# Substitutions in a minibinder against a P-II protein

The target is a putative nitrogen regulatory protein P-II from Thermotogae.

Target sequence: MSDVCAIIAIVERGRAEEIVKAARAAGARGATVSFGRGTSDNEIKKFLHINVESSKEIILILTKRSDLDGIFQAVVDSGKLEEEGKGIAFVLDVPKMVGRL

Starting binder sequence: SYKEKAIKEIKKVIKKRKKMLKELEERGGDPLAINILKALIEVLEFLEKKLKKASDDEKKIKGILSYAGDAEDFADDEVRKLQ

This is the structural model for those sequences.
Amino acid sequence: MSDVCAIIAIVERGRAEEIVKAARAAGARGATVSFGRGTSDNEIKKFLHINVESSKEIILILTKRSDLDGIFQAVVDSGKLEEEGKGIAFVLDVPKMVGRL
Amino acid sequence: SYKEKAIKEIKKVIKKRKKMLKELEERGGDPLAINILKALIEVLEFLEKKLKKASDDEKKIKGILSYAGDAEDFADDEVRKLQ
Repeated sequence: MSDVCAIIAIVERGRAEEIVKAARAAGARGATVSFGRGTSDNEIKKFLHINVESSKEIILILTKRSDLDGIFQAVVDSGKLEEEGKGIAFVLDVPKMVGRL
Repeated sequence: SYKEKAIKEIKKVIKKRKKMLKELEERGGDPLAINILKALIEVLEFLEKKLKKASDDEKKIKGILSYAGDAEDFADDEVRKLQ
């Protein structure tokens, strides 16, 4: 079992830069931002009857488990993720990892 | 109501993902793919709880489901990259 976790945050467009800055201030050494683009066959998006171009940004932060709580809280606070509709964040365990953080 | 339909839809998707998880575990699938699918199911269950507590306001319900849809796309994309 590795000591690395991944923090995934899905937030509205325009919010990622602020969140990444807060995460770096809390100790994150790297963050990747991408744009979600749902053009595949997605049952929930079909239910919504929407052409599924997502306007959301996806933030990926790899961190050591020892740093997880501080960095995760910085993401939650800066993203205002406890407020309705602002976004969601969750954590993945990373079973194997090679590389420098 | 729209809320009730939305809850039925996300429950259906959760059931499907749990079946996929069981199948993947039985094959000895990629450990990261298994963890991604587990995390997706937890996210979907969290959002189902939010739907149940939300007022029956179509705009609010659609907003919650939009995040569920994006979480699914993220998980599918990452699992596909591992295969």

All structures and binding changes described here are computed predictions, not measurements.

## Methionine in place of Glu9, arginine in place of Lys62

Binder Glu9, in helix 1, rests against target Phe47 near the negatively charged Glu43. Binder Lys62, in helix 3, touches target Leu48. What do these substitutions do to predicted affinity?

Result: They raise it, and both are carried forward. Met9 lies against target Glu43 and Phe47, while Arg62 adds a hydrogen bond to the Leu48 backbone. Relief of charge repulsion and the new bond may both help, but their effects cannot be separated.

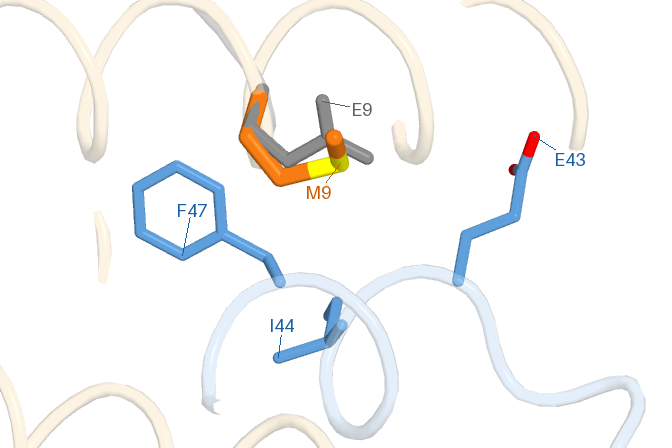
Methionine (orange) in place of Glu9 (gray), with target Glu43, Ile44 and Phe47 (blue). In every panel, a dashed line is a polar contact in that particular model; a bond that most other predictions lack is treated as absent in the text.

## Glutamate in place of Ile36

Binder Ile36, in helix 2, only grazes target Leu92. Is this mutant predicted to bind more or less avidly than the best design so far?

Result: Less avidly, so isoleucine stays. Glu36 finds no lasting partner, and binder Ala39 trades target Phe90 for Leu92. An unpaired charge probably suits this hydrophobic patch poorly.

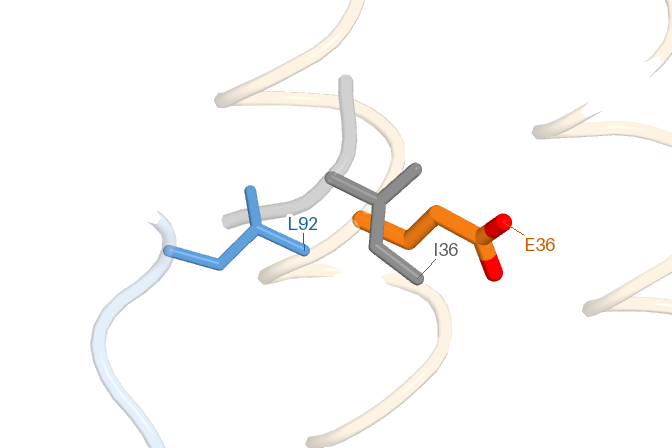
Glutamate in place of Ile36, with target Leu92.

## Alanine in place of Asn35, valine in place of Leu65

Binder Asn35, in helix 2, hydrogen-bonds to the backbone of target Asp93. Binder Leu65, in helix 3, meets Ile44, Phe47 and Leu48 on a target helix. Does this pair favor or disfavor modelled binding?

Result: It disfavors it, and neither substitution is kept. Ala35 loses the hydrogen bond, and the shorter Val65 reaches only Leu48. Either loss could be responsible.

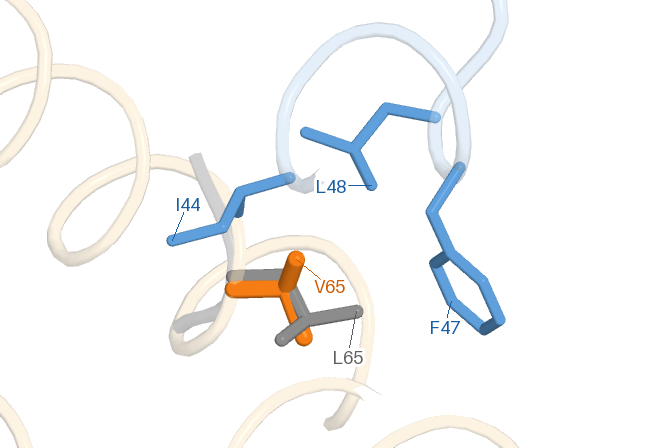
Valine in place of Leu65, with target Ile44, Phe47 and Leu48.

## Tyrosine in place of Ala6, leucine in place of Asp70

Binder Ala6, in helix 1, brushes target Phe47. Binder Asp70, in helix 3, touches target Ile10 and forms salt bridges with Lys45 and Lys56. What happens to predicted affinity?

Result: It falls sharply, and the pair is dropped. Tyr6 meets target Phe47 and Leu48, while Leu70 exchanges the salt bridges for packing against target Ile10, Val52 and Lys56. Binder Tyr2, Met9 and Leu65 each lose contact with part of the target helix. This suggests crowding, though either substitution could be at fault.

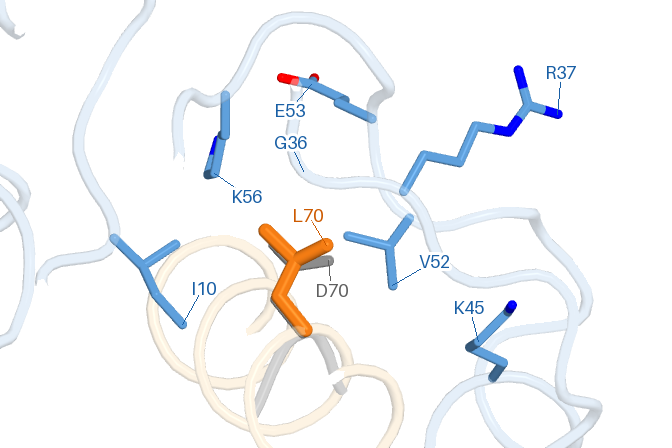
Leucine in place of Asp70, with target residues including Ile10, Lys45, Val52 and Lys56.

## Leucine in place of Phe74

Binder Phe74, in helix 3, covers Ile8, Ile58 and Phe90 on the target's strands. Should we expect this mutant to bind more or less avidly?

Result: Less avidly, so leucine is not kept. Leu74 retains only Ile58, and binder Asp70 loses target Ile10. The smaller side chain seems to underfill a broad hydrophobic surface.

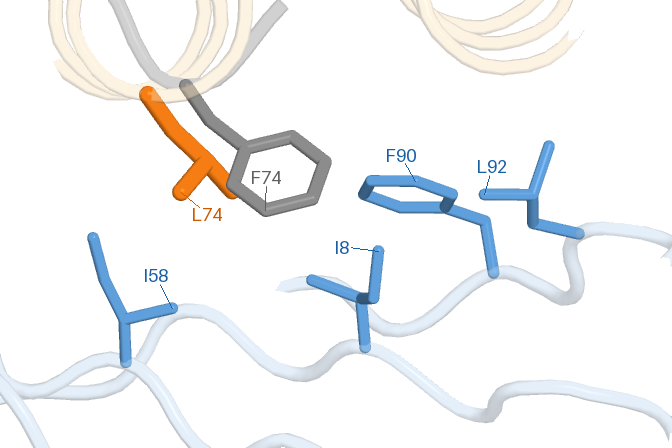
Leucine in place of Phe74, with target Ile8, Ile58, Phe90 and Leu92.

## Threonine in place of Gly69

Binder Gly69, in helix 3, hydrogen-bonds through its backbone to target Asn42. Does threonine favor or disfavor predicted binding?

Result: It disfavors it, and glycine stays. Thr69 touches target Ile44 and Lys45, but the hydrogen bond disappears and binder Val13 loses Ile44. A side chain here probably obstructs the target's close approach.

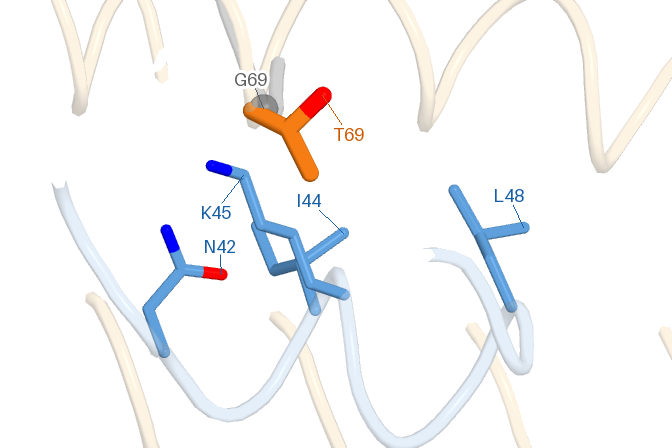
Threonine in place of Gly69, with target Asn42, Ile44, Lys45 and Leu48.

## Tyrosine in place of Asp77

Binder Asp77, late in helix 3, makes only glancing contact with target Arg37. What does tyrosine do to computed affinity?

Result: It leaves it about unchanged and is not kept. Tyr77 also just skims Arg37, so the ring apparently finds little to settle against on this loop.

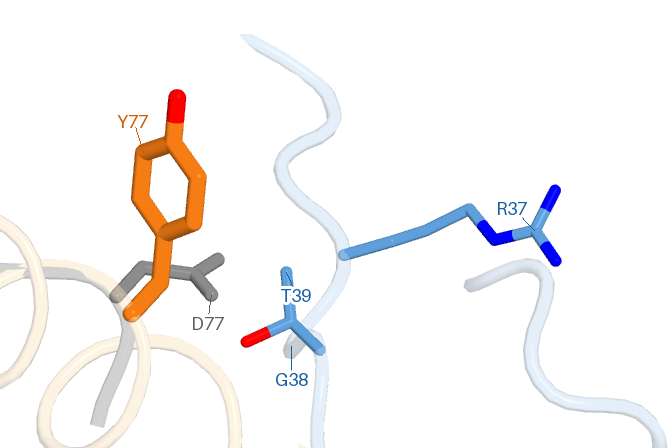
Tyrosine in place of Asp77, with target Arg37, Gly38 and Thr39.

## Valine in place of Tyr2, isoleucine in place of Ala39

Binder Tyr2, in helix 1, leans on target Phe47, and binder Ala39, in helix 2, on target Phe90. Is this mutant predicted to bind more or less avidly?

Result: Far less avidly, and both substitutions are dropped. Val2 has no stable contact with the target. Ile39 still meets Phe90, but binder Pro31 parts from target Pro95. Lost aromatic packing, excess bulk on helix 2, or both could explain the fall.

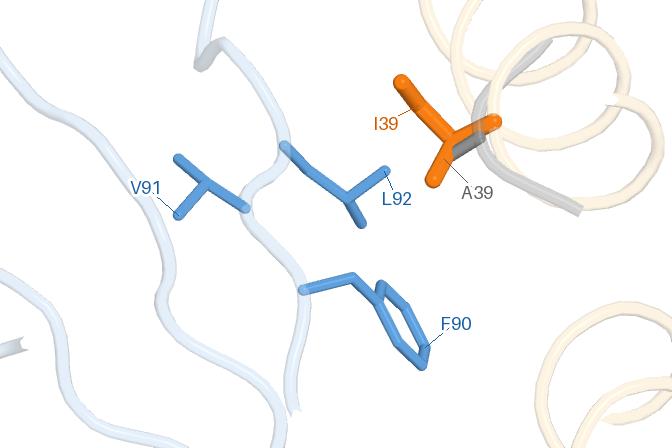
Isoleucine in place of Ala39, with target Phe90, Val91 and Leu92.

## Tryptophan in place of Phe74

Binder Phe74 sits on the hydrophobic patch of target Ile8, Ile58 and Phe90. Does tryptophan favor or disfavor modelled binding?

Result: It favors it, and joins Met9 and Arg62 in the best design so far. Trp74 keeps those partners and extends to target Leu92, while binder Asp77 gains a hydrogen bond to the backbone of target Arg37. The order of leucine, phenylalanine and tryptophan suggests that this patch rewards wider coverage.

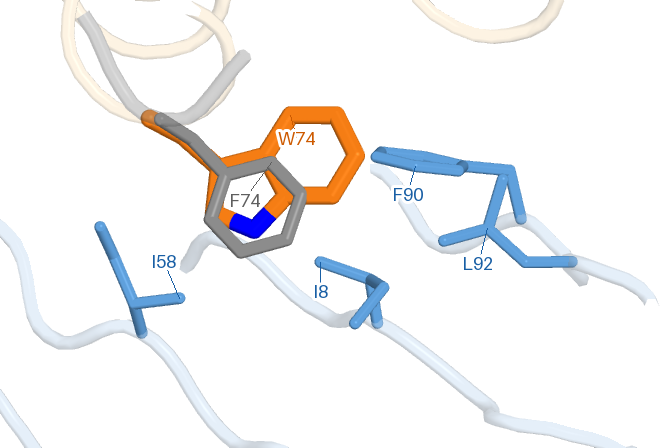
Tryptophan in place of Phe74, with target Ile8, Ile58, Phe90 and Leu92.

## Lysine in place of Gly69

Binder Gly69 contacts target Asn42 through its backbone. What does a long, positively charged side chain here do to predicted affinity?

Result: It lowers it, so glycine remains. Lys69 lies against target Ile44 and Lys45, without the bond to Asn42, and binder Val13 and Leu65 both lose Ile44. As with threonine, added bulk appears to disturb the neighbors.

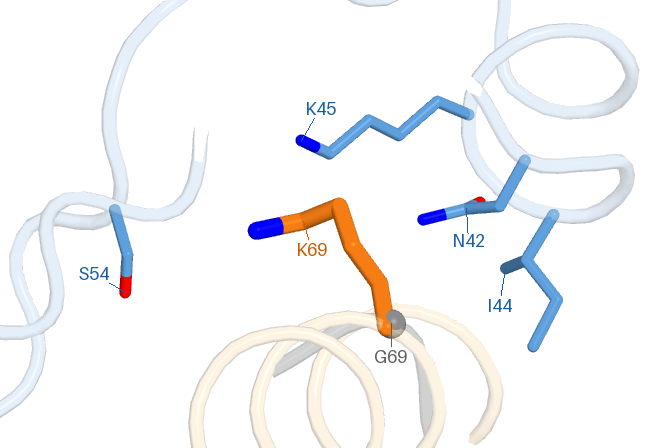
Lysine in place of Gly69, with target Asn42, Ile44, Lys45 and Ser54.

## Tyrosine in place of Lys12, tryptophan in place of Tyr67

Binder Lys12, in helix 1, forms a salt bridge with target Glu43. Binder Tyr67, in helix 3, touches target Ile10, Lys56 and Gly87 and hydrogen-bonds to the backbone of Gly85 and Lys86. Is the expected binding more or less avid?

Result: About equally avid, and neither substitution is kept. Tyr12 rests against Glu43, and Trp67 spreads onto target Val11 and Glu12. The salt bridge and those hydrogen bonds are gone, so added packing may simply offset lost polar contacts.

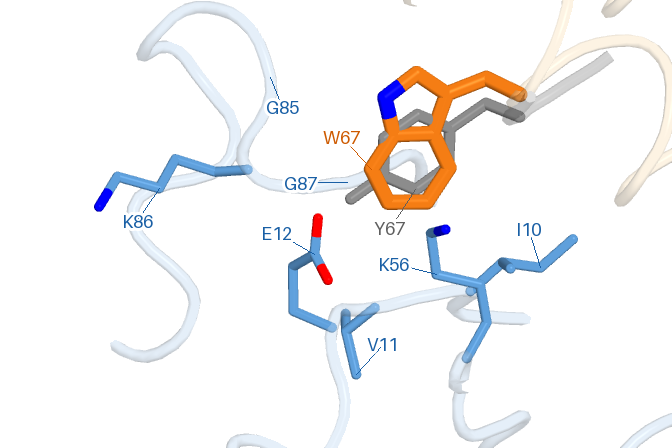
Tryptophan in place of Tyr67, with target Ile10 to Glu12, Lys56 and Gly85 to Gly87.

## Arginine in place of Lys12

Binder Lys12 pairs its charge with target Glu43. Does arginine favor or disfavor predicted binding?

Result: It does neither appreciably, and lysine stays. Arg12 makes the same salt bridge, which suggests that either positive side chain serves.

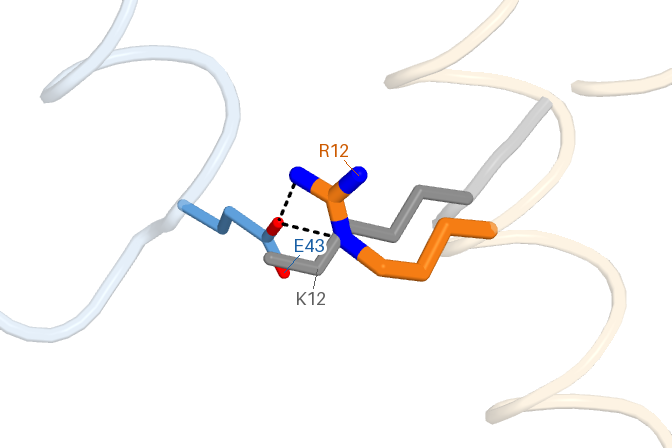
Arginine in place of Lys12, with target Glu43.

## Alanine in place of Gly69

This substitution adds a methyl group where the binder's backbone bonds to target Asn42. What does it do to computed affinity?

Result: It lowers it, and glycine is retained. Ala69 preserves the bond and touches target Ile44, but salt bridges break between binder Lys12 and target Glu43 and between binder Asp70 and target Lys45. Keeping the Asn42 bond is therefore not enough, and even a methyl seems too large here.

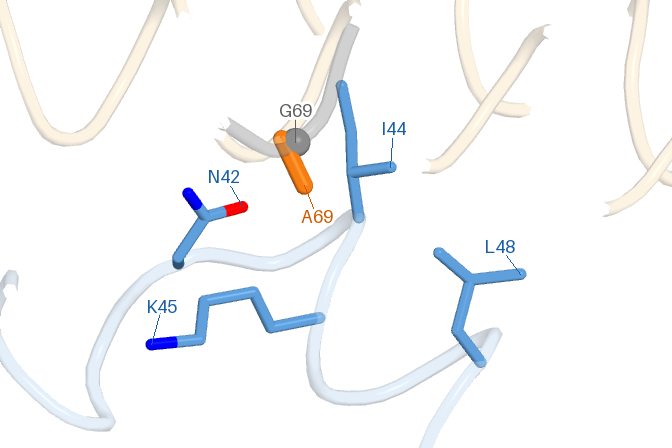
Alanine in place of Gly69, with target Asn42, Ile44, Lys45 and Leu48.

## Valine in place of Leu65

Binder Leu65 spans target Ile44, Phe47 and Leu48. With valine as its only substitution, is the mutant predicted to bind more or less avidly than the best design so far?

Result: Less avidly, so leucine stays. Val65 again holds only Leu48. Binder Ile10 and Ala68 pick up target Ile44, but apparently cannot make up for leucine's reach.

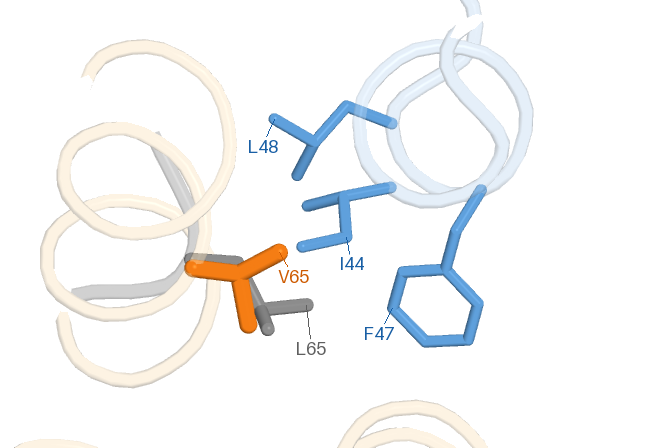
Valine in place of Leu65, with target Ile44, Phe47 and Leu48.

## Isoleucine in place of Ala39

Binder Ala39 sets its methyl against target Phe90. Does isoleucine alone favor or disfavor modelled binding?

Result: It strongly disfavors it and is discarded. Ile39 leaves Phe90 and only grazes target Ile8 and Leu92. Binder Pro31 and Leu32 lose target Pro95, and binder Asn35 loses its bond to target Asp93. The branched side chain probably levers helix 2 out of position, which may also account for the earlier pair containing it.

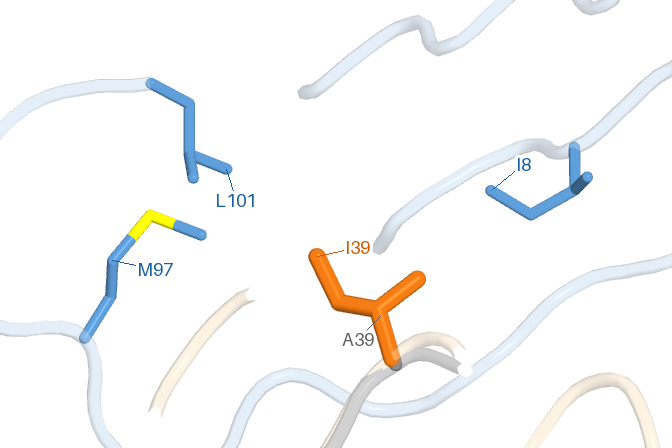
Isoleucine in place of Ala39, with the old binder laid onto the new pose and target Ile8, Met97 and Leu101.

## Tryptophan in place of Tyr67

Binder Tyr67 lies against target Ile10, Lys56 and Gly87, bonding to the backbone of Gly85 and Lys86. What does tryptophan alone do to predicted affinity?

Result: It leaves it much the same, so tyrosine remains. Trp67 adds target Val11 and packs along the loop without those hydrogen bonds, while binder Ser66 loses its bond to target Lys56. The gains and losses appear to cancel.

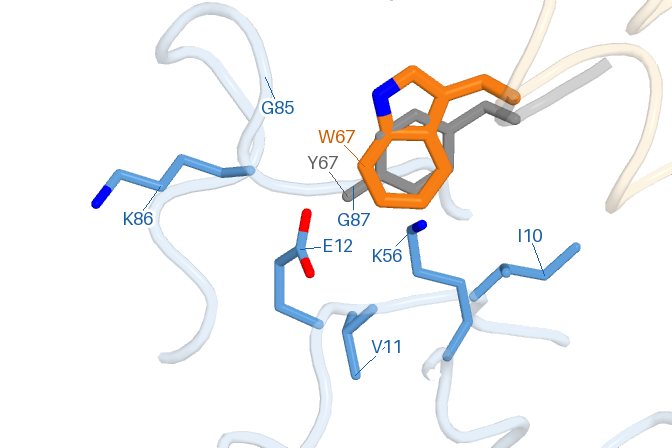
Tryptophan in place of Tyr67, with target Ile10 to Glu12, Lys56 and Gly85 to Gly87.

## Threonine in place of Asp70

Binder Asp70 forms salt bridges with target Lys45 and Lys56 and now hydrogen-bonds to target Ser54. Should we expect this mutant to bind more or less avidly?

Result: More avidly, and threonine is carried forward. Thr70 gives up those polar bonds and nestles against target Ile10, Lys56 and Ile58, while binder Tyr67 gains a hydrogen bond to target Glu12. A compact, neutral residue may be cheaper to bury here than a charge. Leucine may have been too large, but its mutant also carried Tyr6.

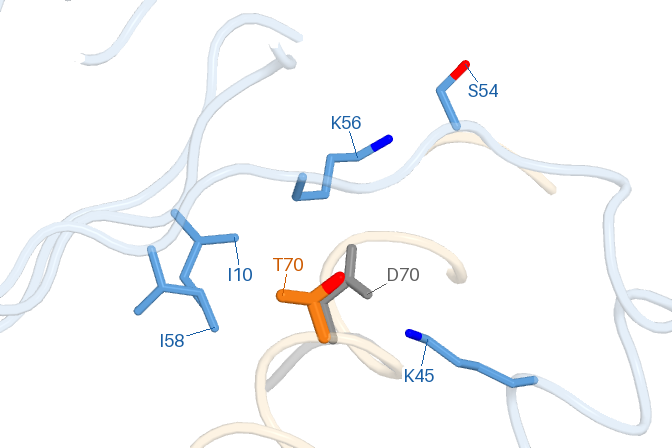
Threonine in place of Asp70, with target Ile10, Lys45, Ser54, Lys56 and Ile58.

## Lysine in place of Leu44, glutamate in place of Arg62

Binder Leu44, in helix 2, scarcely reaches target Ile44. Binder Arg62 touches target Leu48 and hydrogen-bonds to its backbone. Does this pair favor or disfavor predicted binding?

Result: It does neither appreciably and is not kept. Binder Lys44 stays marginal, and Glu62 touches Leu48 without the hydrogen bond. That bond may matter little, or a new salt bridge from binder Lys16 to target Glu43 may compensate.

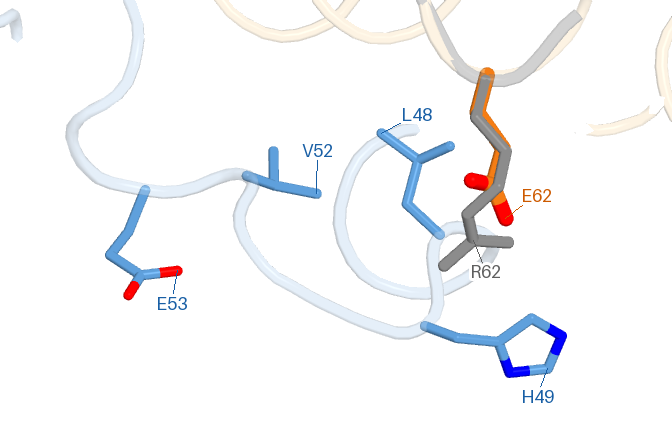
Glutamate in place of Arg62, with target Leu48, His49, Val52 and Glu53.

## The final design

The best design overall has methionine in place of Glu9, arginine in place of Lys62, threonine in place of Asp70 and tryptophan in place of Phe74. Its interface is confidently modelled, and it is predicted to bind far better than the starting design.

Final binder sequence: SYKEKAIKMIKKVIKKRKKMLKELEERGGDPLAINILKALIEVLEFLEKKLKKASDDEKKIRGILSYAGTAEDWADDEVRKLQ

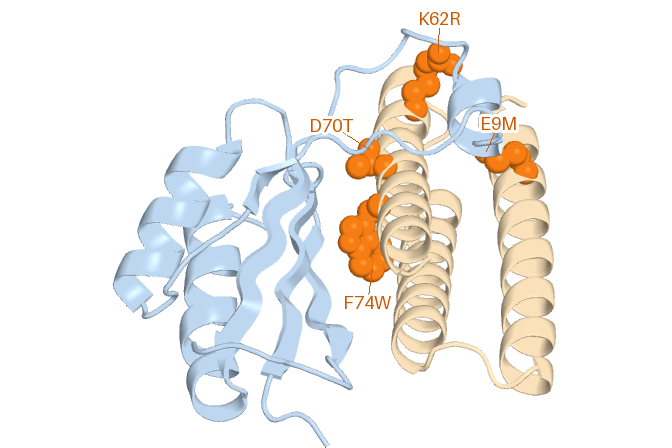
The final complex, with the target pale blue, the binder pale orange and the side chains that differ from the start as orange spheres.

## What this target wants from a binder

Against the target's hydrophobic strands, the predictions favor a large aromatic at binder position 74, a compact neutral threonine at 70 and a small alanine at 39. Against the target helix bearing Ile44, Phe47 and Leu48, they favor leucine's reach at binder position 65, glycine at 69, and methionine at 9 together with arginine at 62. Position 67 accepts tyrosine or tryptophan, and positions 12 and 77 tolerate the substitutions tried.

The predictions argue against bulk at 39, a side chain at 69, smaller residues at 65 or 74, and a negative charge at 36. Overall, they favor matching each side chain to the space available, even where that costs a salt bridge.